The target is an LtfC/p132/Gp6 beta-sandwich domain-containing protein from Nocardiaceae.

Target sequence: MKSYGLGWSPHRNHINLYTGADWILERTNPDGIFPPGTSIEIKWENGQTWPGSIDGDTVSWRVESATVALVPDQTEFTIWVRYPNAETSTTDDYPWIIGAARYQK

Starting antibody Fv, with heavy (HC) and light (LC) chains each numbered sequentially: VH: QVQLVQSGAEVKKPGSSVKVSCKASGYTSPIDYDSWVRQAPGQGLEYLGYIYPVIGYTNYNEKFKGRVTITADKSTSTAYMELSSLRSEDTAVYYCARHYILFDPEESGLVWGQGTMVTVSS VL: DVVMTQSPLSLPVTLGQPASISCRSSQSLLRSIGSNSLNWFQQRPGQSPRRLIYKASNRVSGVPDRFSGSGSGTDFTLKISRVEAEDVGVYYCMQTFQDPPTFGQGTKLEIK

Folding the sequences together gives this model.
């Protein structure tokens, strides 16, 4: 579906968490390597940030259970893709996914 | 899901250039990218290069000695592959493919265009 | 460039029998996180290629479970547990460890 709004429109989803469990995730861009200097991170509305580890075509997270515990159920998040911008010495930031934490029963 | 439609078949003379288009529909993420692959008659697949359309980052197979240029127009969701200084061995079907990653792996994947036959003959 | 070498290049198989295709890379495809940047593609006659396997062993959604991938580092295998008539085509491995991505030569699977 085409977007008619101004600016970039992210996908909506959830991050599924379990009380007491580590959060481990990886996603692969299977036919390409992320551009040099790319960073991907999960920013929670409560101030927590979970940076992703990028290795070529894969971004991954390993978040220890004590850090997971700092994010309450239904806390909103944005997953940001940040590309370096040499002209401004900053990054061009794009929201990729937005949503909320969902603790599994 | 993204759907890719490529421009029509072309017949070219040696030394000329060809520009193949590849139009996407649907949503794209900031990390989607388009790749280009070709296949000469009776031969295997050969990778040409790729582009991240959001930032214009490209990477090319060195075999083509700077003859290939890949571009994208974000406003029309269209990628382009231009191959210059054509030779008879450039006769091939040229494919584009869109790659995307979503947190739901069932929605992530790879979509191919239908292919564009480019024939180079004198 | 990373060179990908497939064996065999031609693979006649009896319907219902298993098939095995080997792929070797000129350098390790093993990432520091433990995954391998190795893909398998199928191209049926007259069709665009489709991916079957990514990260050496992960089956793409919708791909029948008779297809499986294995291996690590430099040596990889695609197996079809019971070949069906629709499996006729050419199979390619492809690495995405190092730019540019590169394909193997292809293995033509035929029913004998």
């Amino acid at each position: 579906m085409k977007s008619y709004g101004l600016g970039w429109s992210p996908h909506r989803n959830h991050i599924n968490l379990y009380t007491g469990a580590d959060w481990i995730l990886e996603r692969t861009n299977p036919d390409g390597i992320f551009p040099p200097g790319t960073s991907i991170e999960i920013k929670w509305e409560n101030g927590q940030t979970w940076p992703g580890s990028i290795d070529g075509d894969t971004v991954s997270w390993r978040v220890e259970s004590a850090t997971v515990a700092l994010v309450p159920d239904q806390t909103e998040f944005t997953i940001w893709v940040r590309y370096p911008n040499a002209e401004t010495s900053t990054t061009d930031d794009y929201p990729w996914i937005i949503g909320a934490a969902r603790y599994q029963k | 899901q993204v759907q890719l439609v490529q421009s029509g078949a072309e017949v070219k003379k040696p030394g000329s250039s060809v520009k193949v288009s590849c139009k996407a529909s649907g949503y794209t993420s900031p990390i989607d990218y388009d790749s280009w692959v070709r296949q000469a008659p009776g031969q295997g697949l050969e990778y040409l290069g790729y582009i991240y359309p959001v930032i214009g980052y490209t990477n090319y197979n060195e075999k083509f000695k700077g003859r290939v240029t890949i571009t994208a127009d974000k406003s029309t969701s269209t990628a382009y592959m231009e191959l210059s200084s054509l030779r008879s061995e450039d006769t091939a079907v040229y494919y584009c493919a869109r790659h995307y990653i979503l947190f739901d792996p069932e929605e992530s994947g790879l979509v191919w265009g239908q292919g564009t036959m480019v024939t180079v003959s004198s | 460039d990373v060179v990908m070498t497939q064996s065999p290049l031609s693979l006649p198989v009896t319907l219902g029998q298993p098939a095995s295709i080997s792929c070797r890379s000129s350098q390790s495809l093993l990432r520091s996180i433990g995954s391998n940047s190795l893909n398998w593609f199928q191209q049926r006659p007259g069709q665009s290629p489709r991916r079957l396997i990514y990260k050496a062993s992960n089956r793409v959604s919708g791909v029948p479970d008779r297809f499986s991938g294995s291996g690590s580092g430099t040596d990889f295998t695609l197996k079809i547990s019971r070949v069906e008539a629709e499996d006729v085509g050419v199979y390619y491995c492809m690495q995405t460890f190092q730019d540019p991505p590169t394909f193997g030569q292809g293995t033509k699977l035929e029913i004998k």

All structures and binding outcomes here are computed predictions, not measurements.

## Variant 1

Problem: Would HC P30Y + LC S32N strengthen the binder's grip on the target?

Solution: No, the predicted grip weakens. HC Pro30 originally nestles against target Trp8, Val81, Tyr94 and Trp96, with a backbone hydrogen bond to Tyr83, while LC Ser32 hydrogen-bonds to target Asp55. The variant cannot be placed reliably, so neither mutation can be singled out.

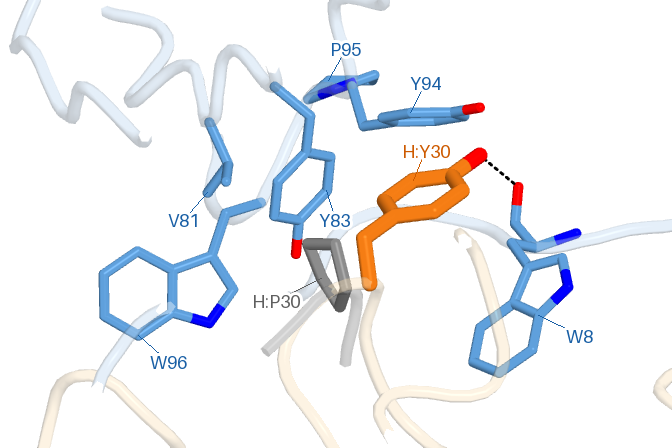
HC P30Y, with the old side chain gray, the new one orange, and target residues including Trp8, Tyr94 and Trp96 blue. These views use one predicted model apiece and draw its polar contacts as dashes; the discussion ignores those that don't recur across predictions.

## Variant 2

Problem: Would HC Y52R count as an affinity-maturing change?

Solution: No, it erodes predicted affinity. HC Tyr52, in CDR-H2, lies against target Ile33 and Pro35 and hydrogen-bonds to Asn29 and the Ile33 backbone. A long, charged arginine may suit this largely nonpolar patch poorly, though no dependable structure confirms it.

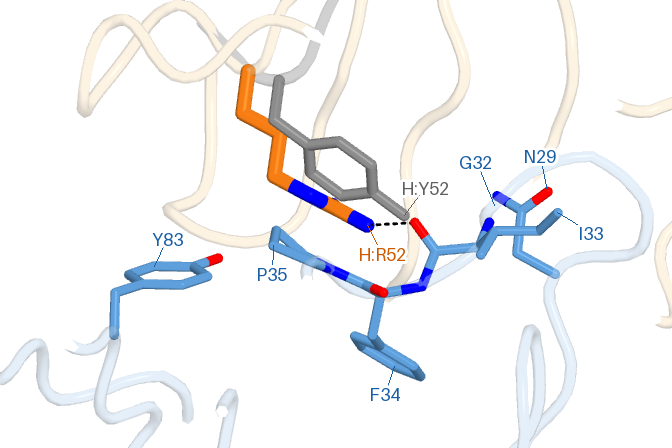
HC Y52R beside target Asn29, Ile33 and Pro35.

## Variant 3

Problem: Is HC P30L + LC R31K worse at binding than the best design so far?

Solution: Yes, it is predicted to be far worse. LC Arg31, in CDR-L1, forms salt bridges with target Asp55 and Asp57. Lysine may span them less well, and leucine lacks the rigid ring of HC Pro30. With the variant's placement uncertain, either could matter.

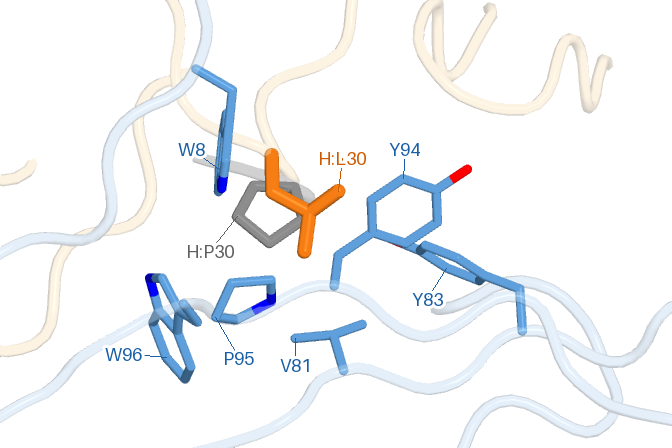
HC P30L beside target Trp8, Val81, Tyr94 and Trp96.

## Variant 4

Problem: Would HC Y27F + HC F103L tighten or loosen the grip?

Solution: Neither, by prediction. In CDR-H3, HC Leu103 keeps the backbone hydrogen bond to target Arg27 and contact with Ile79 and Ile97, but loses packing against Leu25 and Arg27. HC Phe27 newly reaches target His11, possibly compensating. Neither mutation is kept.

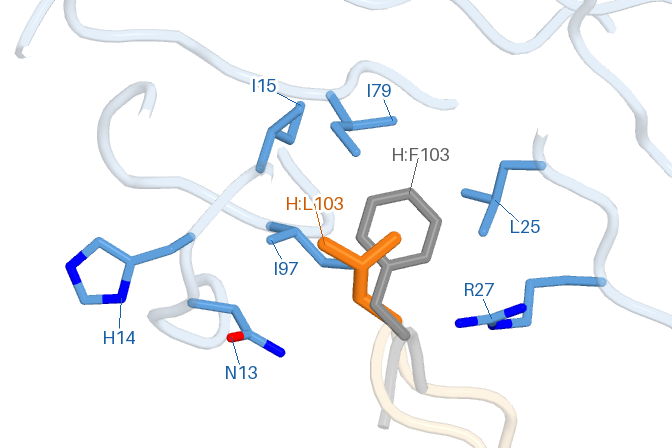
HC F103L among target Leu25, Arg27, Ile79 and Ile97.

## Variant 5

Problem: Suppose HC Y52N were present. Would this become a poorer binder?

Solution: No, it is predicted to be about as good. Asparagine trades the tyrosine's contacts for a hydrogen bond to target Tyr83. HC Tyr33 takes over packing and hydrogen bonding at target Ile33, giving up its bonds to Asp31 and Gly32. That rearrangement may cushion the loss, and the starting design stays.

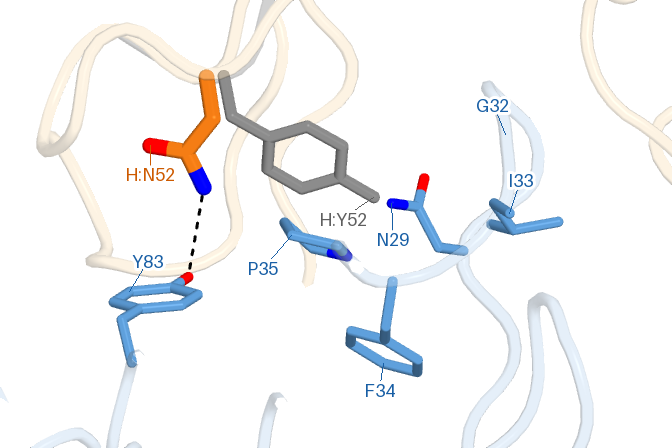
HC Y52N near target Asn29, Ile33 and Tyr83.

## Variant 6

Problem: Is the interaction likely to be reinforced by HC I31L + HC P105D?

Solution: Yes, the modelled interaction is reinforced, and both mutations carry forward. HC Leu31, in CDR-H1, retains isoleucine's hydrophobic contacts with target Phe34, Val81 and Trp96 and adds Ile40. HC Asp105, in CDR-H3, only grazes target Arg27, where proline rested, although its negative charge may suit that neighbor. This pair alone cannot show which mutation helps.

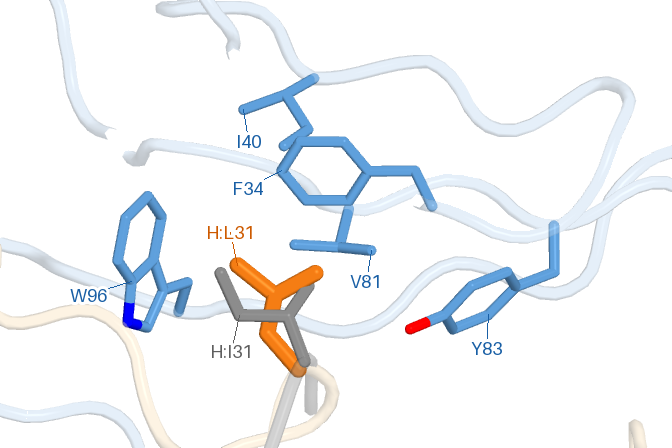
HC I31L among target Phe34, Ile40, Val81 and Trp96.

## Variant 7

Problem: Would HC L102Y strengthen the hold on the target?

Solution: Yes, it strengthens predicted binding and is kept. Both leucine and tyrosine at this CDR-H3 position hydrogen-bond to target Arg27 through their backbone. Elsewhere, HC Ile55 shifts from target Pro35 to Tyr94. These contacts do not readily explain the gain.

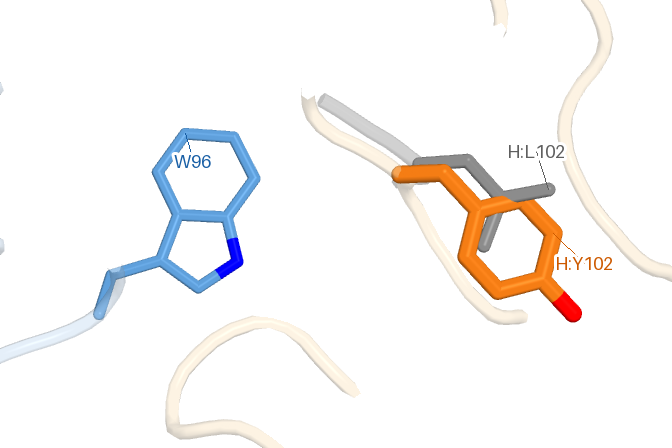
HC L102Y shown with target Trp96.

## Variant 8

Problem: Would HC Y33S + LC P101L be considered affinity-maturing?

Solution: Yes, the pair matures predicted affinity and carries forward. HC Tyr33 packs and hydrogen-bonds along the target loop at Asn29, Asp31 and Gly32, whereas serine merely brushes Asn29. In CDR-L3, LC Leu101 meets target Ile33, where proline only skimmed Asp31. HC Tyr52 also gains packing against target Ile33. Better nonpolar contact there may outweigh the lost bonds, but neither mutation is tested alone.

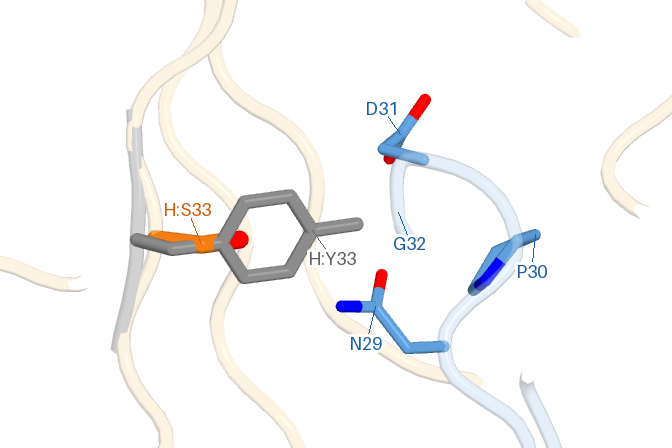
HC Y33S beside target Asn29, Pro30, Asp31 and Gly32.

## Variant 9

Problem: Is HC L31W + HC Y102L worse at binding than the best design so far?

Solution: Yes, computed binding is far worse. HC Trp31 reaches target Thr38 instead of Ile40, and neighboring HC Pro30 loses its backbone hydrogen bond to target Tyr83, suggesting that the indole is too bulky. HC Y102L also undoes an earlier gain and here loses the backbone bond to target Arg27, so both may contribute.

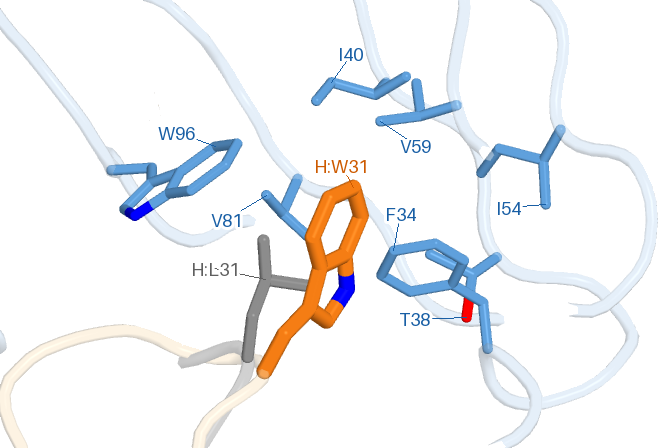
HC L31W among target Phe34, Thr38, Ile40 and Trp96.

## Variant 10

Problem: Would HC E106Y tighten or loosen the grip?

Solution: It loosens the predicted grip greatly. Glutamate at this CDR-H3 position hardly meets target Arg27, while tyrosine presses against Arg27 and Thr28. Meanwhile HC Phe103 loses target Ile15, and LC Leu101 loses target Ile33. Accommodating the ring may disturb more valuable hydrophobic packing.

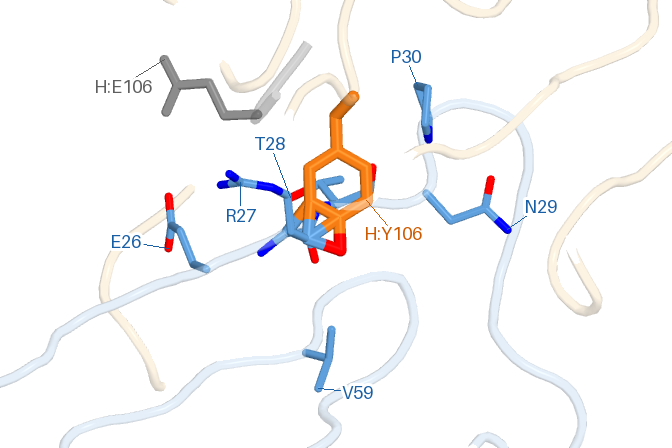
HC E106Y near target Arg27 and Thr28, with the old binder laid onto the new pose.

## Variant 11

Problem: Suppose HC P30L + HC L31R were present. Would this become a poorer binder?

Solution: Yes, a far poorer one is predicted. Both CDR-H1 positions lose their stable contacts with the hydrophobic patch around target Val81 and Trp96, and the binder shifts. Burying arginine's charge there is probably costly, and losing proline may reshape the loop, but their effects cannot be separated.

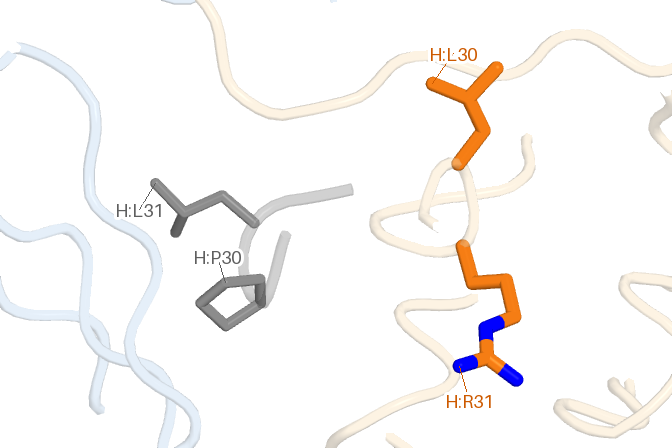
HC P30L + HC L31R, with the old binder laid onto the new pose and no target residue close enough to draw.

## Variant 12

Problem: Is the interaction likely to be reinforced by HC L31I?

Solution: No, the modelled interaction is left much as it is, and HC Leu31 stays. Isoleucine still touches target Phe34, Val81 and Trp96, missing only Ile40. That contact therefore seems minor, hinting that HC P105D mattered in Variant 6, though the surrounding design has since changed.

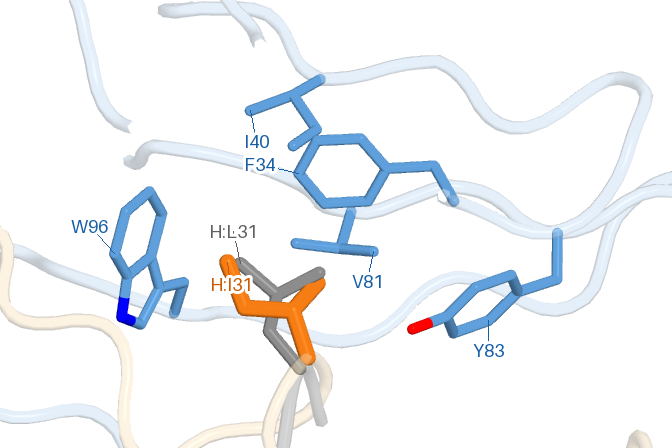
HC L31I among target Phe34, Ile40, Val81 and Trp96.

## Variant 13

Problem: Would HC H99S strengthen the binder's grip?

Solution: Yes, predicted binding strengthens, and the mutation is kept. In CDR-H3, serine preserves histidine's hydrogen bond to target Asn29 and contact with Pro30, while shedding packing against Asn29 and Asp31. HC Ser108 now bonds to the target Thr28 backbone, and HC Leu110 meets target Pro30. The smaller side chain may let CDR-H3 settle more comfortably against this loop.

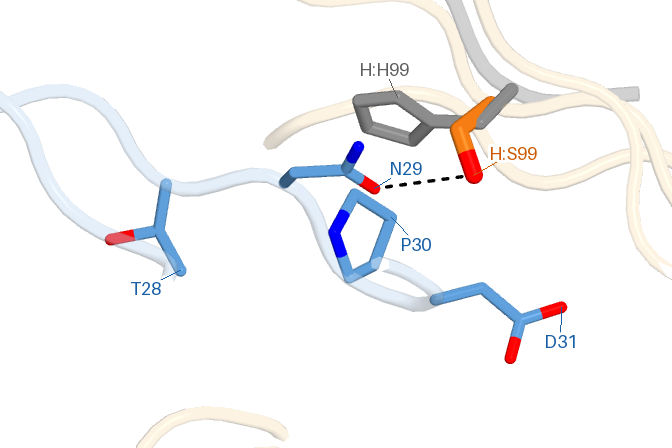
HC H99S beside target Thr28, Asn29, Pro30 and Asp31.

## Variant 14

Problem: Would HC Y52F + LC V60A count as affinity-maturing?

Solution: No, predicted affinity stays flat, and neither is kept. HC Phe52 retains the ring contacts with target Ile33, Phe34 and Pro35 but loses the hydrogen bonds to Asn29 and Ile33, suggesting that the hydroxyl is dispensable. LC position 60, in CDR-L2, makes no lasting target contact with either side chain.

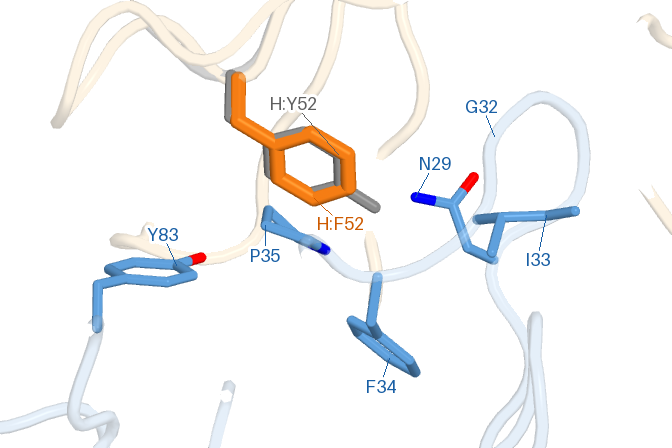
HC Y52F beside target Asn29, Ile33, Phe34 and Pro35.

## Variant 15

Problem: Is HC Y27L worse at binding than the best design so far?

Solution: No, they are predicted to be comparable, and HC Tyr27 stays. Either side chain at this CDR-H1 position leans on target Trp8, so the contact apparently needs no aromatic ring from the binder.

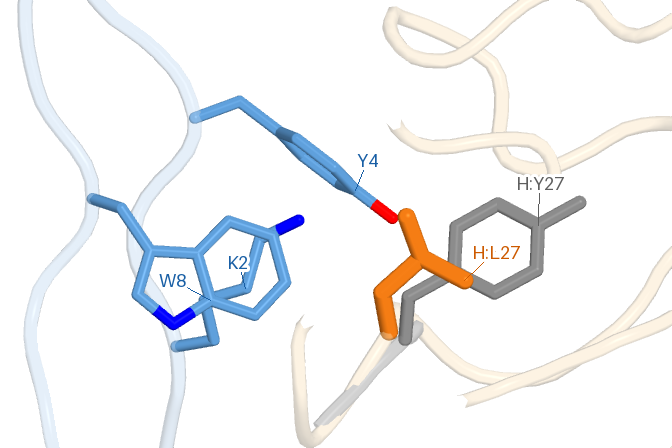
HC Y27L near target Lys2, Tyr4 and Trp8.

## The resulting design

The best design overall carries HC I31L + HC Y33S + HC H99S + HC L102Y + HC P105D + LC P101L and is predicted to bind far better than the start.

Its sequence: VH: QVQLVQSGAEVKKPGSSVKVSCKASGYTSPLDSDSWVRQAPGQGLEYLGYIYPVIGYTNYNEKFKGRVTITADKSTSTAYMELSSLRSEDTAVYYCARSYIYFDDEESGLVWGQGTMVTVSS VL: DVVMTQSPLSLPVTLGQPASISCRSSQSLLRSIGSNSLNWFQQRPGQSPRRLIYKASNRVSGVPDRFSGSGSGTDFTLKISRVEAEDVGVYYCMQTFQDPLTFGQGTKLEIK

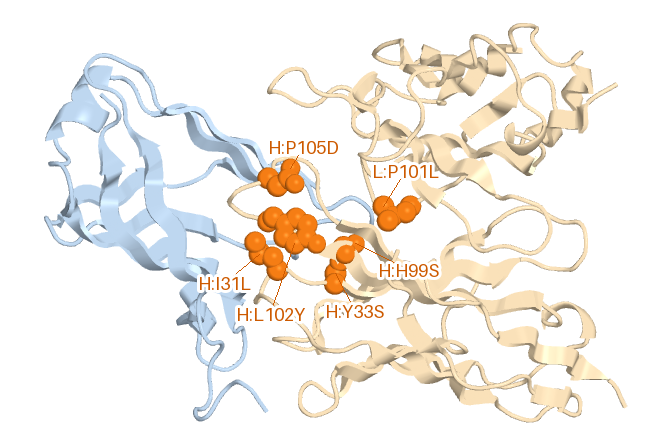
The final complex, with the target pale blue, the binder pale orange, and side chains that differ from the start as orange spheres.

## What the target wants

The predictions favor compact nonpolar residues against the patch formed by target Trp8, Phe34, Val81, Tyr94 and Trp96: proline at HC 30 and leucine or isoleucine at HC 31. HC Phe103 covers more hydrophobic surface, including target Ile15, Leu25, Ile79 and Ile97, although leucine is tolerated in one paired variant. Beside it, tyrosine is favored over leucine at HC 102.

Around target Asn29, the models favor small polar side chains: serine at HC 99, and serine at HC 33 when paired with LC Leu101, which reaches target Ile33. HC 52 accepts tyrosine, phenylalanine or, in the starting design, asparagine. Complementary charges complete the modelled interface, with LC Arg31 bridging target Asp55 and Asp57, and LC Lys55 pairing with target Glu26. HC Asp105 near target Arg27 may also help.

The predictions argue against arginine at HC 52 and tyrosine at HC 106. On the less certain evidence of paired mutations, they also disfavor replacing HC Pro30, putting tryptophan or arginine at HC 31, and altering LC Arg31 or LC Ser32.